# Side chain substitutions in a minibinder against an IS402-like domain protein

A tryptophan, the second of an adjacent pair on a helix, stood out in this site, with several arginines nearby. It belonged to the target, an insertion element IS402-like domain-containing protein from Pseudomonadota.

Target sequence: MLTEAQWAVLAPLLEGCRPRGKTQPHDLKRTVDAILWRHWHDTNWRAVPDQYGPWWMAAQTFIRWSRLGVWEQLLARLESHFEEAGLPVPVIDHDEFAYGGARKKELQDSELQVRQIANMLLSVQQQAAVA

Starting minibinder, 63 residues: MSQEIKKTMYKLYKYYVEEDGFNEETAIAYVMDKVQIQYGVEDLSELGRSAKETAEAYEAAVS

Backbone model:
């Protein structure tokens, strides 16, 4: 999902805000790729390809990091990184409602935050705009 | 998973679906998160399998 270059940007920022301990996903990049894949393609969790590991691992990690405010912090750090590098920060369209049955405000906010993170890292327009 | 943990998982799953209105995927994810923190489960693959089995048991019971 993320290239090595994209992961090299994201991983240090995530390390600064993700929780510590033995309860973290075993394969961090694969789990993050699964979460970004689901939100980038706007699917249910079961649709995530098996190459990104079990869908429930990604779903559980998304929920935990939502409750701990990790996505909010990660997005803020990524936005600061783009601003410092002189890169444009795209605006996400809120008209597309996140699905998967989430009804809690914190999950809705996290869905938008992850979509924005995915858009900032995966948008061809971000990289092509300078060329 | 111990019998105590399995009973807790079922009670939580039932609550999330019936009272909070979560779909199956969201309920499984919340059950995993709660149980992992409460019992300190280190084997996440087993935890995930058990949560899915819990969901299956609930759906079978309400069919």
């Amino acid at each position: 999902m993320l290239t090595e270059a994209q992961w090299a940007v994201l991983a240090p920022l995530l390390e600064g805000c993700r929780p510590r301990g033995k309860t973290q996903p075993h394969d961090l990049k694969r789990t993050v790729d699964a979460i970004l894949w689901r939100h980038w393609h706007d699917t249910n969790w079961r649709a995530v390809p098996d190459q990104y590991g079990p869908w429930w691992m990604a779903a559980q990690t998304f929920i935990r990091w939502s409750r701990l405010g990790v996505w909010e912090q990660l997005l803020a750090r990524l936005e600061s990184h783009f601003e410092e590098a002189g890169l444009p920060v795209p605006v996400i369209d809120h008209d597309e409602f996140a699905y998967g049955g989430a009804r809690k405000k914190e999950l809705q906010d996290s869905e938008l935050q992850v979509r924005q993170i995915a858009n900032m890292l995966l948008s061809v327009q971000q990289q092509a705009a300078v060329a | 998973m111990s019998q105590e943990i399995k009973k807790t998982m079922y009670k939580l799953y039932k609550y999330y679906v019936e009272e909070d209105g979560f779909n199956e995927e969201t309920a499984i994810a919340y059950v995993m998160d709660k149980v992992q923190i409460q019992y300190g489960v280190e084997d996440l693959s087993e935890l995930g399998r058990s949560a899915k089995e819990t969901a299956e048991a609930y759906e079978a019971a309400v069919s």

The binder's second helix initially lay across target W55, W56, A59 and I63, with its acidic side chains reaching target R46, R64 and R67. Each round tested a substitution on the parent, meaning the best design up to that point. All structures and outcomes here came from computation, and none was measured.

## Round 1: E to A at position 25

Predicted affinity was about the same with alanine, and the parent stayed. Binder E25, in helix 2, had formed a salt bridge with target R46 and hydrogen bonds to the backbone of target W45 and R46. Alanine retained only the packing against target W55, so those polar contacts apparently contributed little net benefit.

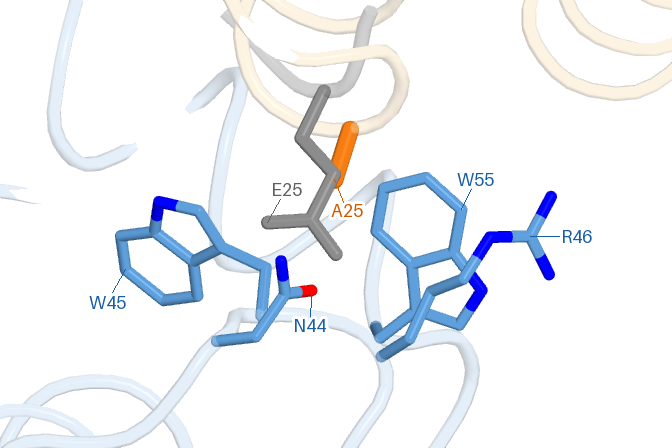
E to A at position 25, with the old side chain in gray, the new one in orange, and target N44, W45, R46 and W55 in blue. In every panel, a dashed line is a polar contact in that particular model; the description keeps to bonds found in a majority of the models.

## Round 2: A to W at position 29

Tryptophan brought a large predicted loss and was dropped. Binder A29, in helix 2, had rested against target A59, whereas the variant could not be placed reliably on the target. Facing alanines let helices approach closely, and an indole ring probably had no room between them.

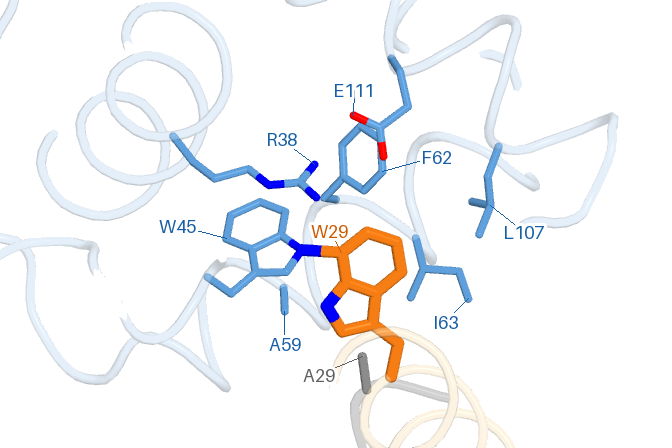
A to W at position 29, with target residues including W45, A59, F62 and I63.

## Round 3: A to I at position 29

With isoleucine, the design was far less likely to bind, by the model. No dependable complex emerged, suggesting that even this smaller, branched side chain was too bulky opposite target A59. The parent kept its alanine.

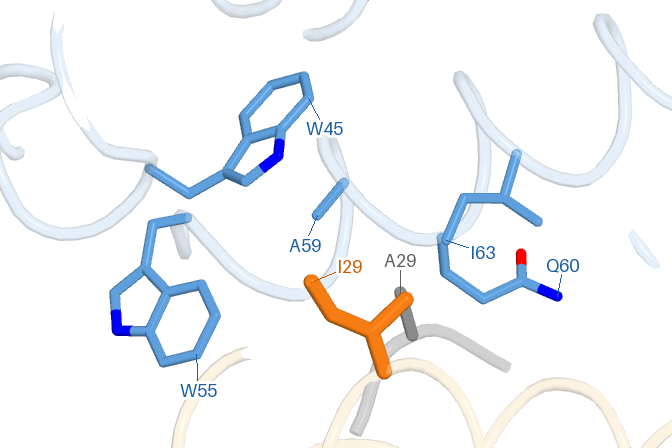
A to I at position 29, with target W45, W55, A59, Q60 and I63.

## Round 4: E to V at position 25

Valine was computed to be strongly unfavorable, leaving the binding mode unresolved, and was discarded. Losing glutamate's bonds to target W45 and R46 could hardly explain this, since alanine had lost them too. Valine's branching near the backbone may have suited the helix poorly or crowded the target.

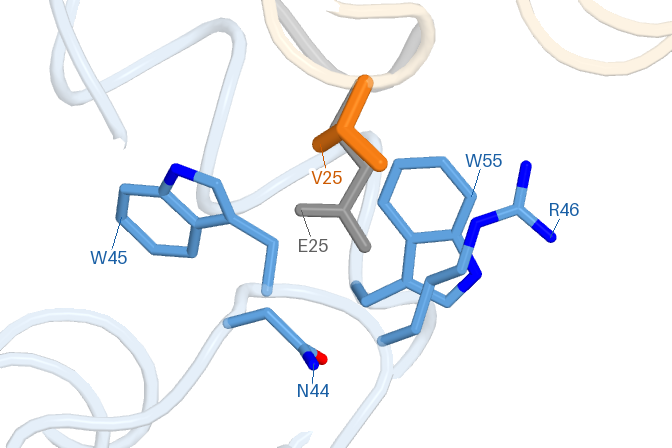
E to V at position 25, beside target N44, W45, R46 and W55.

## Round 5: E to N at position 25

The asparagine variant was predicted to bind far more weakly, so E25 remained. Again there was no trustworthy complex to inspect. Glutamate and alanine both favor helices more than valine and asparagine do, so support for the start of helix 2 was one plausible explanation for the whole pattern.

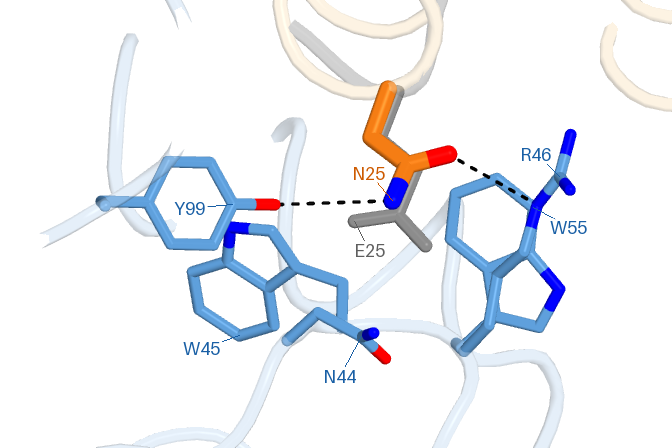
E to N at position 25, with target N44, W45, R46, W55 and Y99.

## Round 6: N to S at position 23

Serine left predicted affinity essentially unchanged and was not adopted. Neither side chain at this binder loop position held a consistent contact with the target. Elsewhere, the salt bridge from binder E42 to target K22 disappeared at no evident cost.

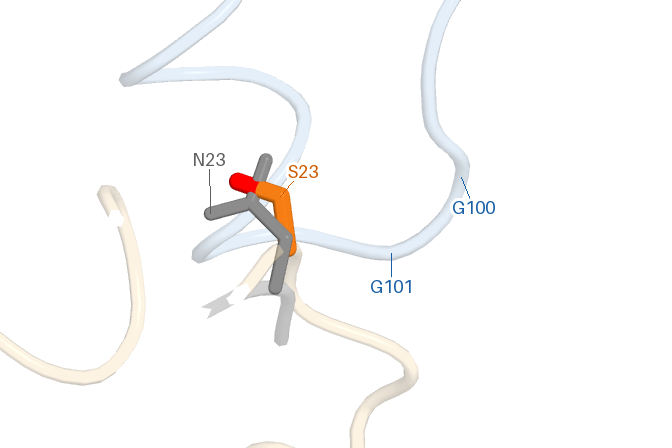
N to S at position 23, with target G100 and G101.

## Round 7: S to F at position 45

Phenylalanine produced a large predicted gain, and this variant became the parent. Binder S45, in helix 3, had only grazed target W56, while F45 lay against target H26, P54, W56 and M57. The ring probably buried a largely nonpolar patch that serine was too small and polar to cover.

In helix 2, binder D33 lost its hydrogen bond to target Q60 and gained contact with target I63, while binder I37 lost contact with target R64.

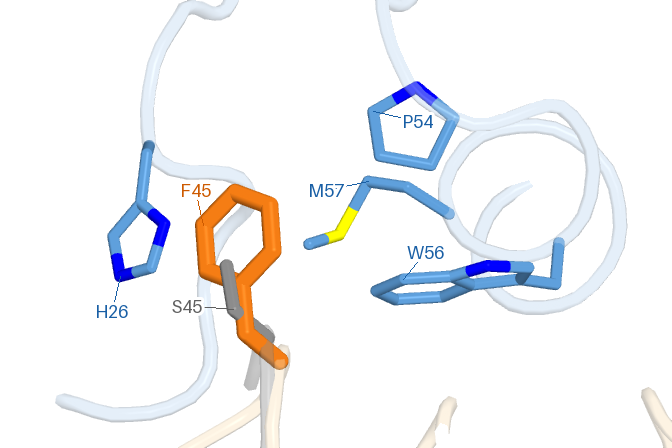
S to F at position 45, with target H26, P54, W56 and M57.

## Round 8: K to E at position 52

Predicted affinity was higher with glutamate, which was carried forward alongside F45. Binder K52, in helix 3, had leaned against target W56. Glutamate preserved that packing and added a hydrogen bond to the same tryptophan, whose indole NH can donate to a carboxylate. Removing a positive charge near target R46 may also have helped.

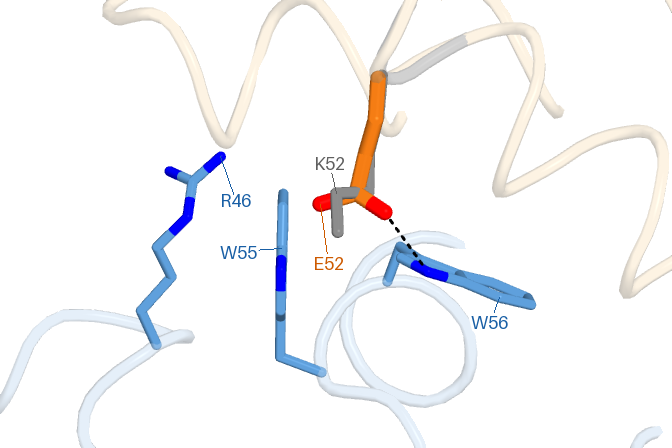
K to E at position 52, with target R46, W55 and W56.

## Round 9: K to D at position 34

Aspartate was computed to be favorable and joined the parent. Binder K34, in helix 2, had lacked a stable partner on the target, but D34 formed a salt bridge with target R67. An acid likely suited this basic region better than another positive charge.

Helix 1 also engaged: binder Y16 hydrogen bonded to target R67 and met target R103, and binder D20 made a backbone hydrogen bond with target K104. Packing was lost between binder D33 and target I63, and between binder I37 and target R67.

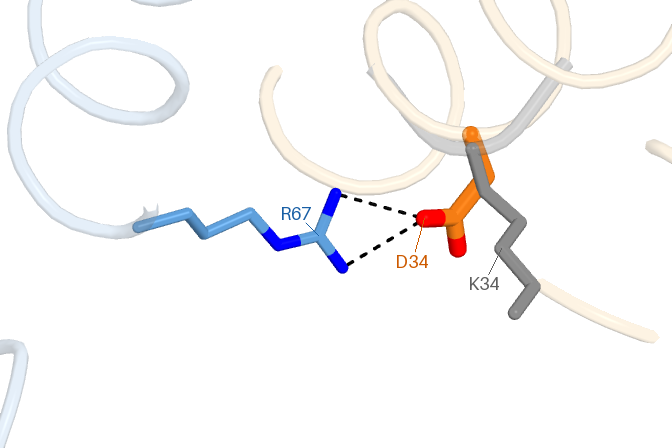
K to D at position 34, with target R67.

## Round 10: L to A at position 47

This substitution gave a large predicted loss and was rejected. Binder L47, in helix 3, had made no persistent target contact, yet without it the binder had no reliable placement. Interface contacts did not explain the result; the leucine may have supported the binder's own fold.

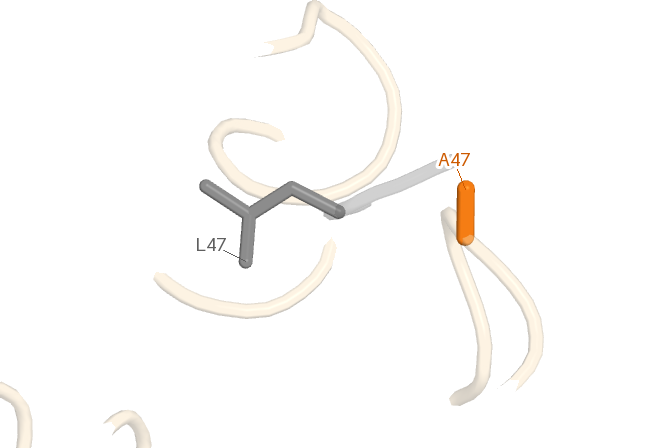
L to A at position 47, with the old binder laid onto the new pose and no target residue close enough to draw.

## Round 11: Q to E at position 36

Glutamate was computed to be roughly neutral, and the parent kept Q36. In helix 2, glutamine had hydrogen bonded to target Q60 and R64. Glutamate held the first bond and replaced the second with a salt bridge, so either an amide or an acid seemed adequate here.

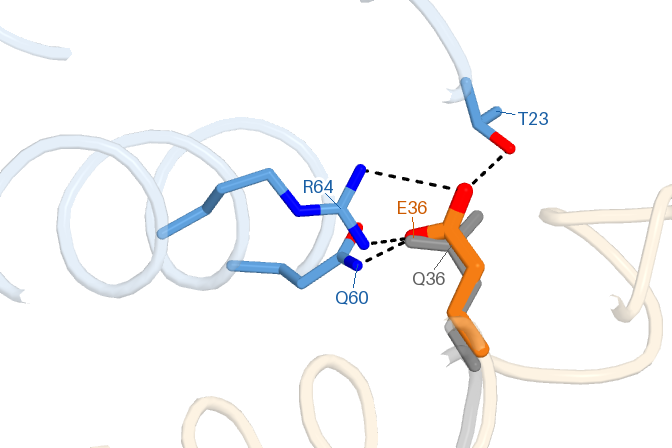
Q to E at position 36, with target T23, Q60 and R64.

## Round 12: M to Y at position 32

Predicted affinity was much lower with tyrosine, so methionine stayed. Both residues reached from helix 2 to pack against target W56 and Q60. Farther away, binder D20 and F22 lost their contacts with target R103, and binder A29 parted from target I63, although binder Y16 gained a hydrogen bond to target R103. The rigid ring may have shifted the binder where flexible methionine had fitted easily.

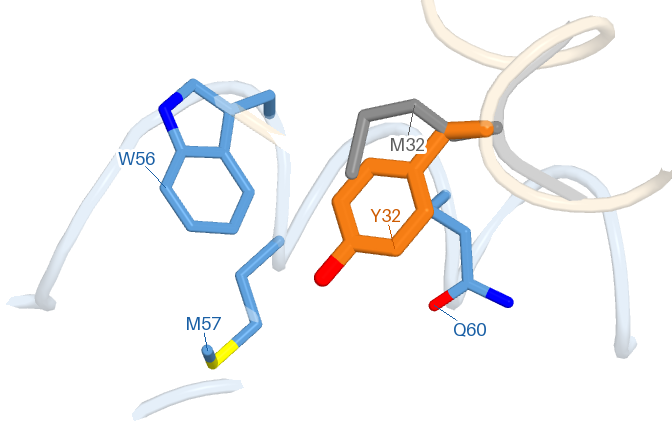
M to Y at position 32, with target W56, M57 and Q60.

## Round 13: F to Y at position 22

By the model, this variant was about as likely to bind as the parent, which was retained. Binder F22, in a loop, had nestled against target R103 and K104, whereas tyrosine only brushed them and target L107. Binder Y16 and D20 also lost contacts with that stretch, suggesting a forgiving edge of the interface.

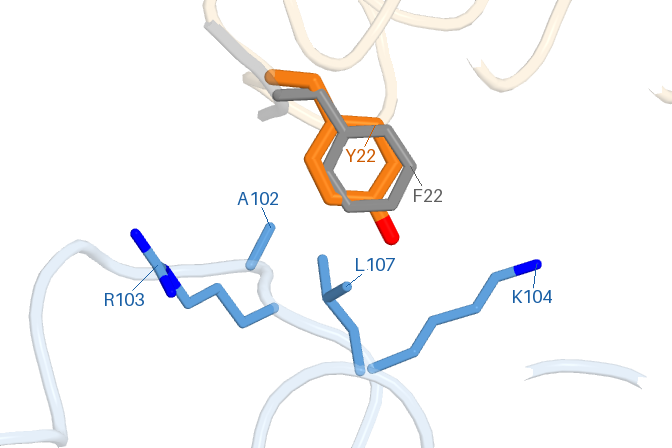
F to Y at position 22, with target A102, R103, K104 and L107.

## Round 14: Y to F at position 16

Phenylalanine yielded neither a clear predicted gain nor a loss and was not kept. Removing the hydroxyl from this helix 1 residue eliminated its hydrogen bond to target R67, while the ring still met target R103. That bond appeared dispensable.

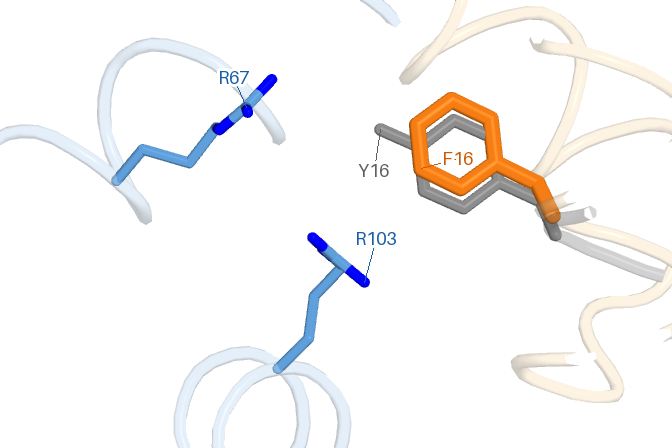
Y to F at position 16, with target R67 and R103.

## Round 15: Y to S at position 16

The serine variant was predicted to bind about as tightly, leaving the parent in place. It gave up tyrosine's contacts with target R67 and R103, and the backbone hydrogen bond between binder D20 and target K104 went too. A new salt bridge from binder D34 to target R103 may have compensated.

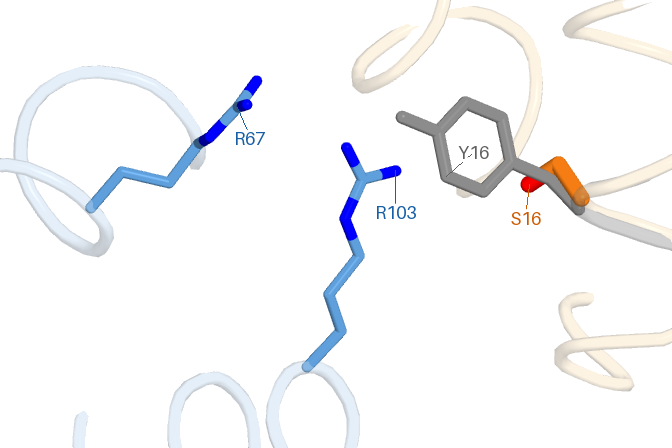
Y to S at position 16, with target R67 and R103.

## Round 16: D to V at position 34

With valine, the design was predicted to bind more weakly, and D34 was retained. The salt bridge to target R67 gave way to a glancing contact. Binder Y16 also lost target R67 and R103, though binder Y30 picked up target L107. Aspartate had now outranked both lysine and valine, which pointed to a benefit from the negative charge itself.

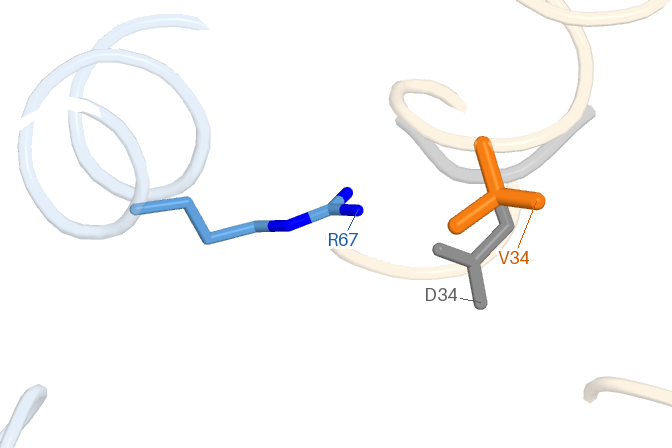
D to V at position 34, with target R67.

## Round 17: I to V at position 28

Predicted affinity hardly moved with valine, and I28 stayed. Both helix 2 side chains sat against target W55, so the extra carbon of isoleucine seemed unnecessary. Binder E52 also gained a hydrogen bond to target W55.

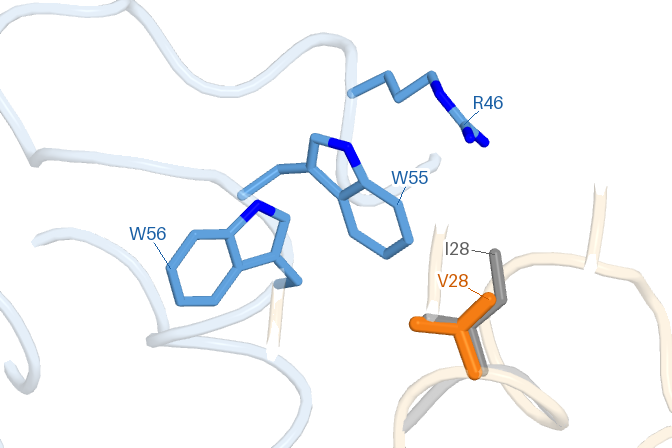
I to V at position 28, with target R46, W55 and W56.

## Round 18: Y to I at position 30

Isoleucine was computed to make little difference and was not carried forward. Binder Y30, in helix 2, had touched target I63, R67 and R103, of which isoleucine kept only I63. Binder D33 replaced A29 in contact with target I63, and binder Y16 lost its hydrogen bond to target R67. Covering the nonpolar target residue may have been enough.

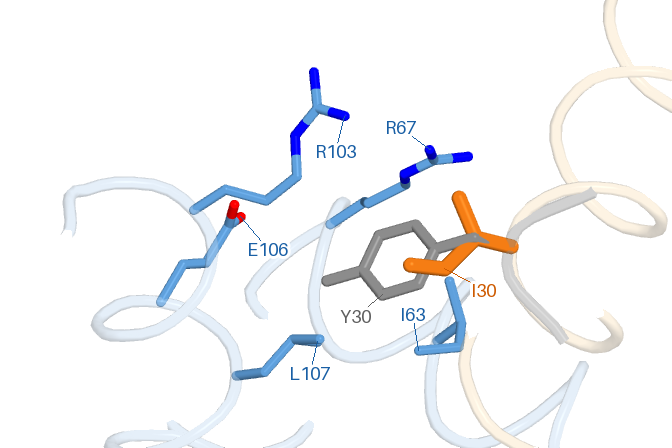
Y to I at position 30, with target I63, R67, R103, E106 and L107.

## Round 19: E to F at position 52

Phenylalanine left predicted affinity about level, so E52 remained. In this parent, glutamate had a salt bridge to target R46, a hydrogen bond to target W56, and packing against target W55 and W56. Phenylalanine kept only the packing, and binder D20 lost its backbone bond with target K104. Aromatic contact may have offset the polar losses, or the earlier gain may have come mostly from removing lysine.

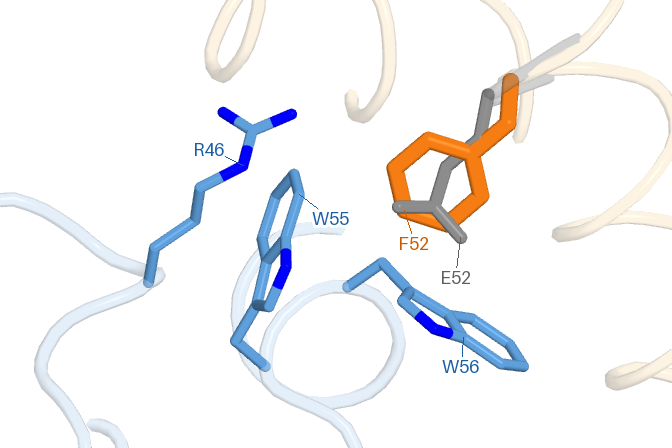
E to F at position 52, with target R46, W55 and W56.

## The final design and what the target wanted

The best design overall combined S to F at position 45, K to E at position 52 and K to D at position 34. It was predicted to bind far more tightly than the start, with a confidently modelled interface.

Final sequence: MSQEIKKTMYKLYKYYVEEDGFNEETAIAYVMDDVQIQYGVEDLFELGRSAEETAEAYEAAVS

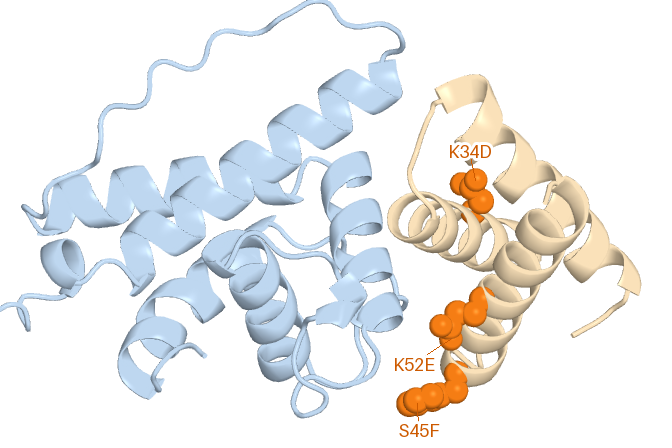
The whole final complex, with the target in pale blue, the binder in pale orange, and side chains that differ from the start as orange spheres.

The predictions favored close nonpolar packing around the target's tryptophans. That meant phenylalanine at binder position 45 over target P54, W56 and M57, flexible methionine at binder position 32 against target W56 and Q60, and small alanine at binder position 29 opposite target A59. They also favored an acid at binder position 34 facing target R67, next to the untested binder D33, and glutamate or phenylalanine over lysine at binder position 52.

Binder positions 16, 22, 23, 28, 30 and 36 tolerated the substitutions tried, and position 25 accepted glutamate or alanine. The changes the predictions most strongly disfavored in the binder were added bulk at 29, tyrosine at 32, valine or asparagine at 25, and trimming L47 to alanine, even though that leucine had no lasting contact with the target.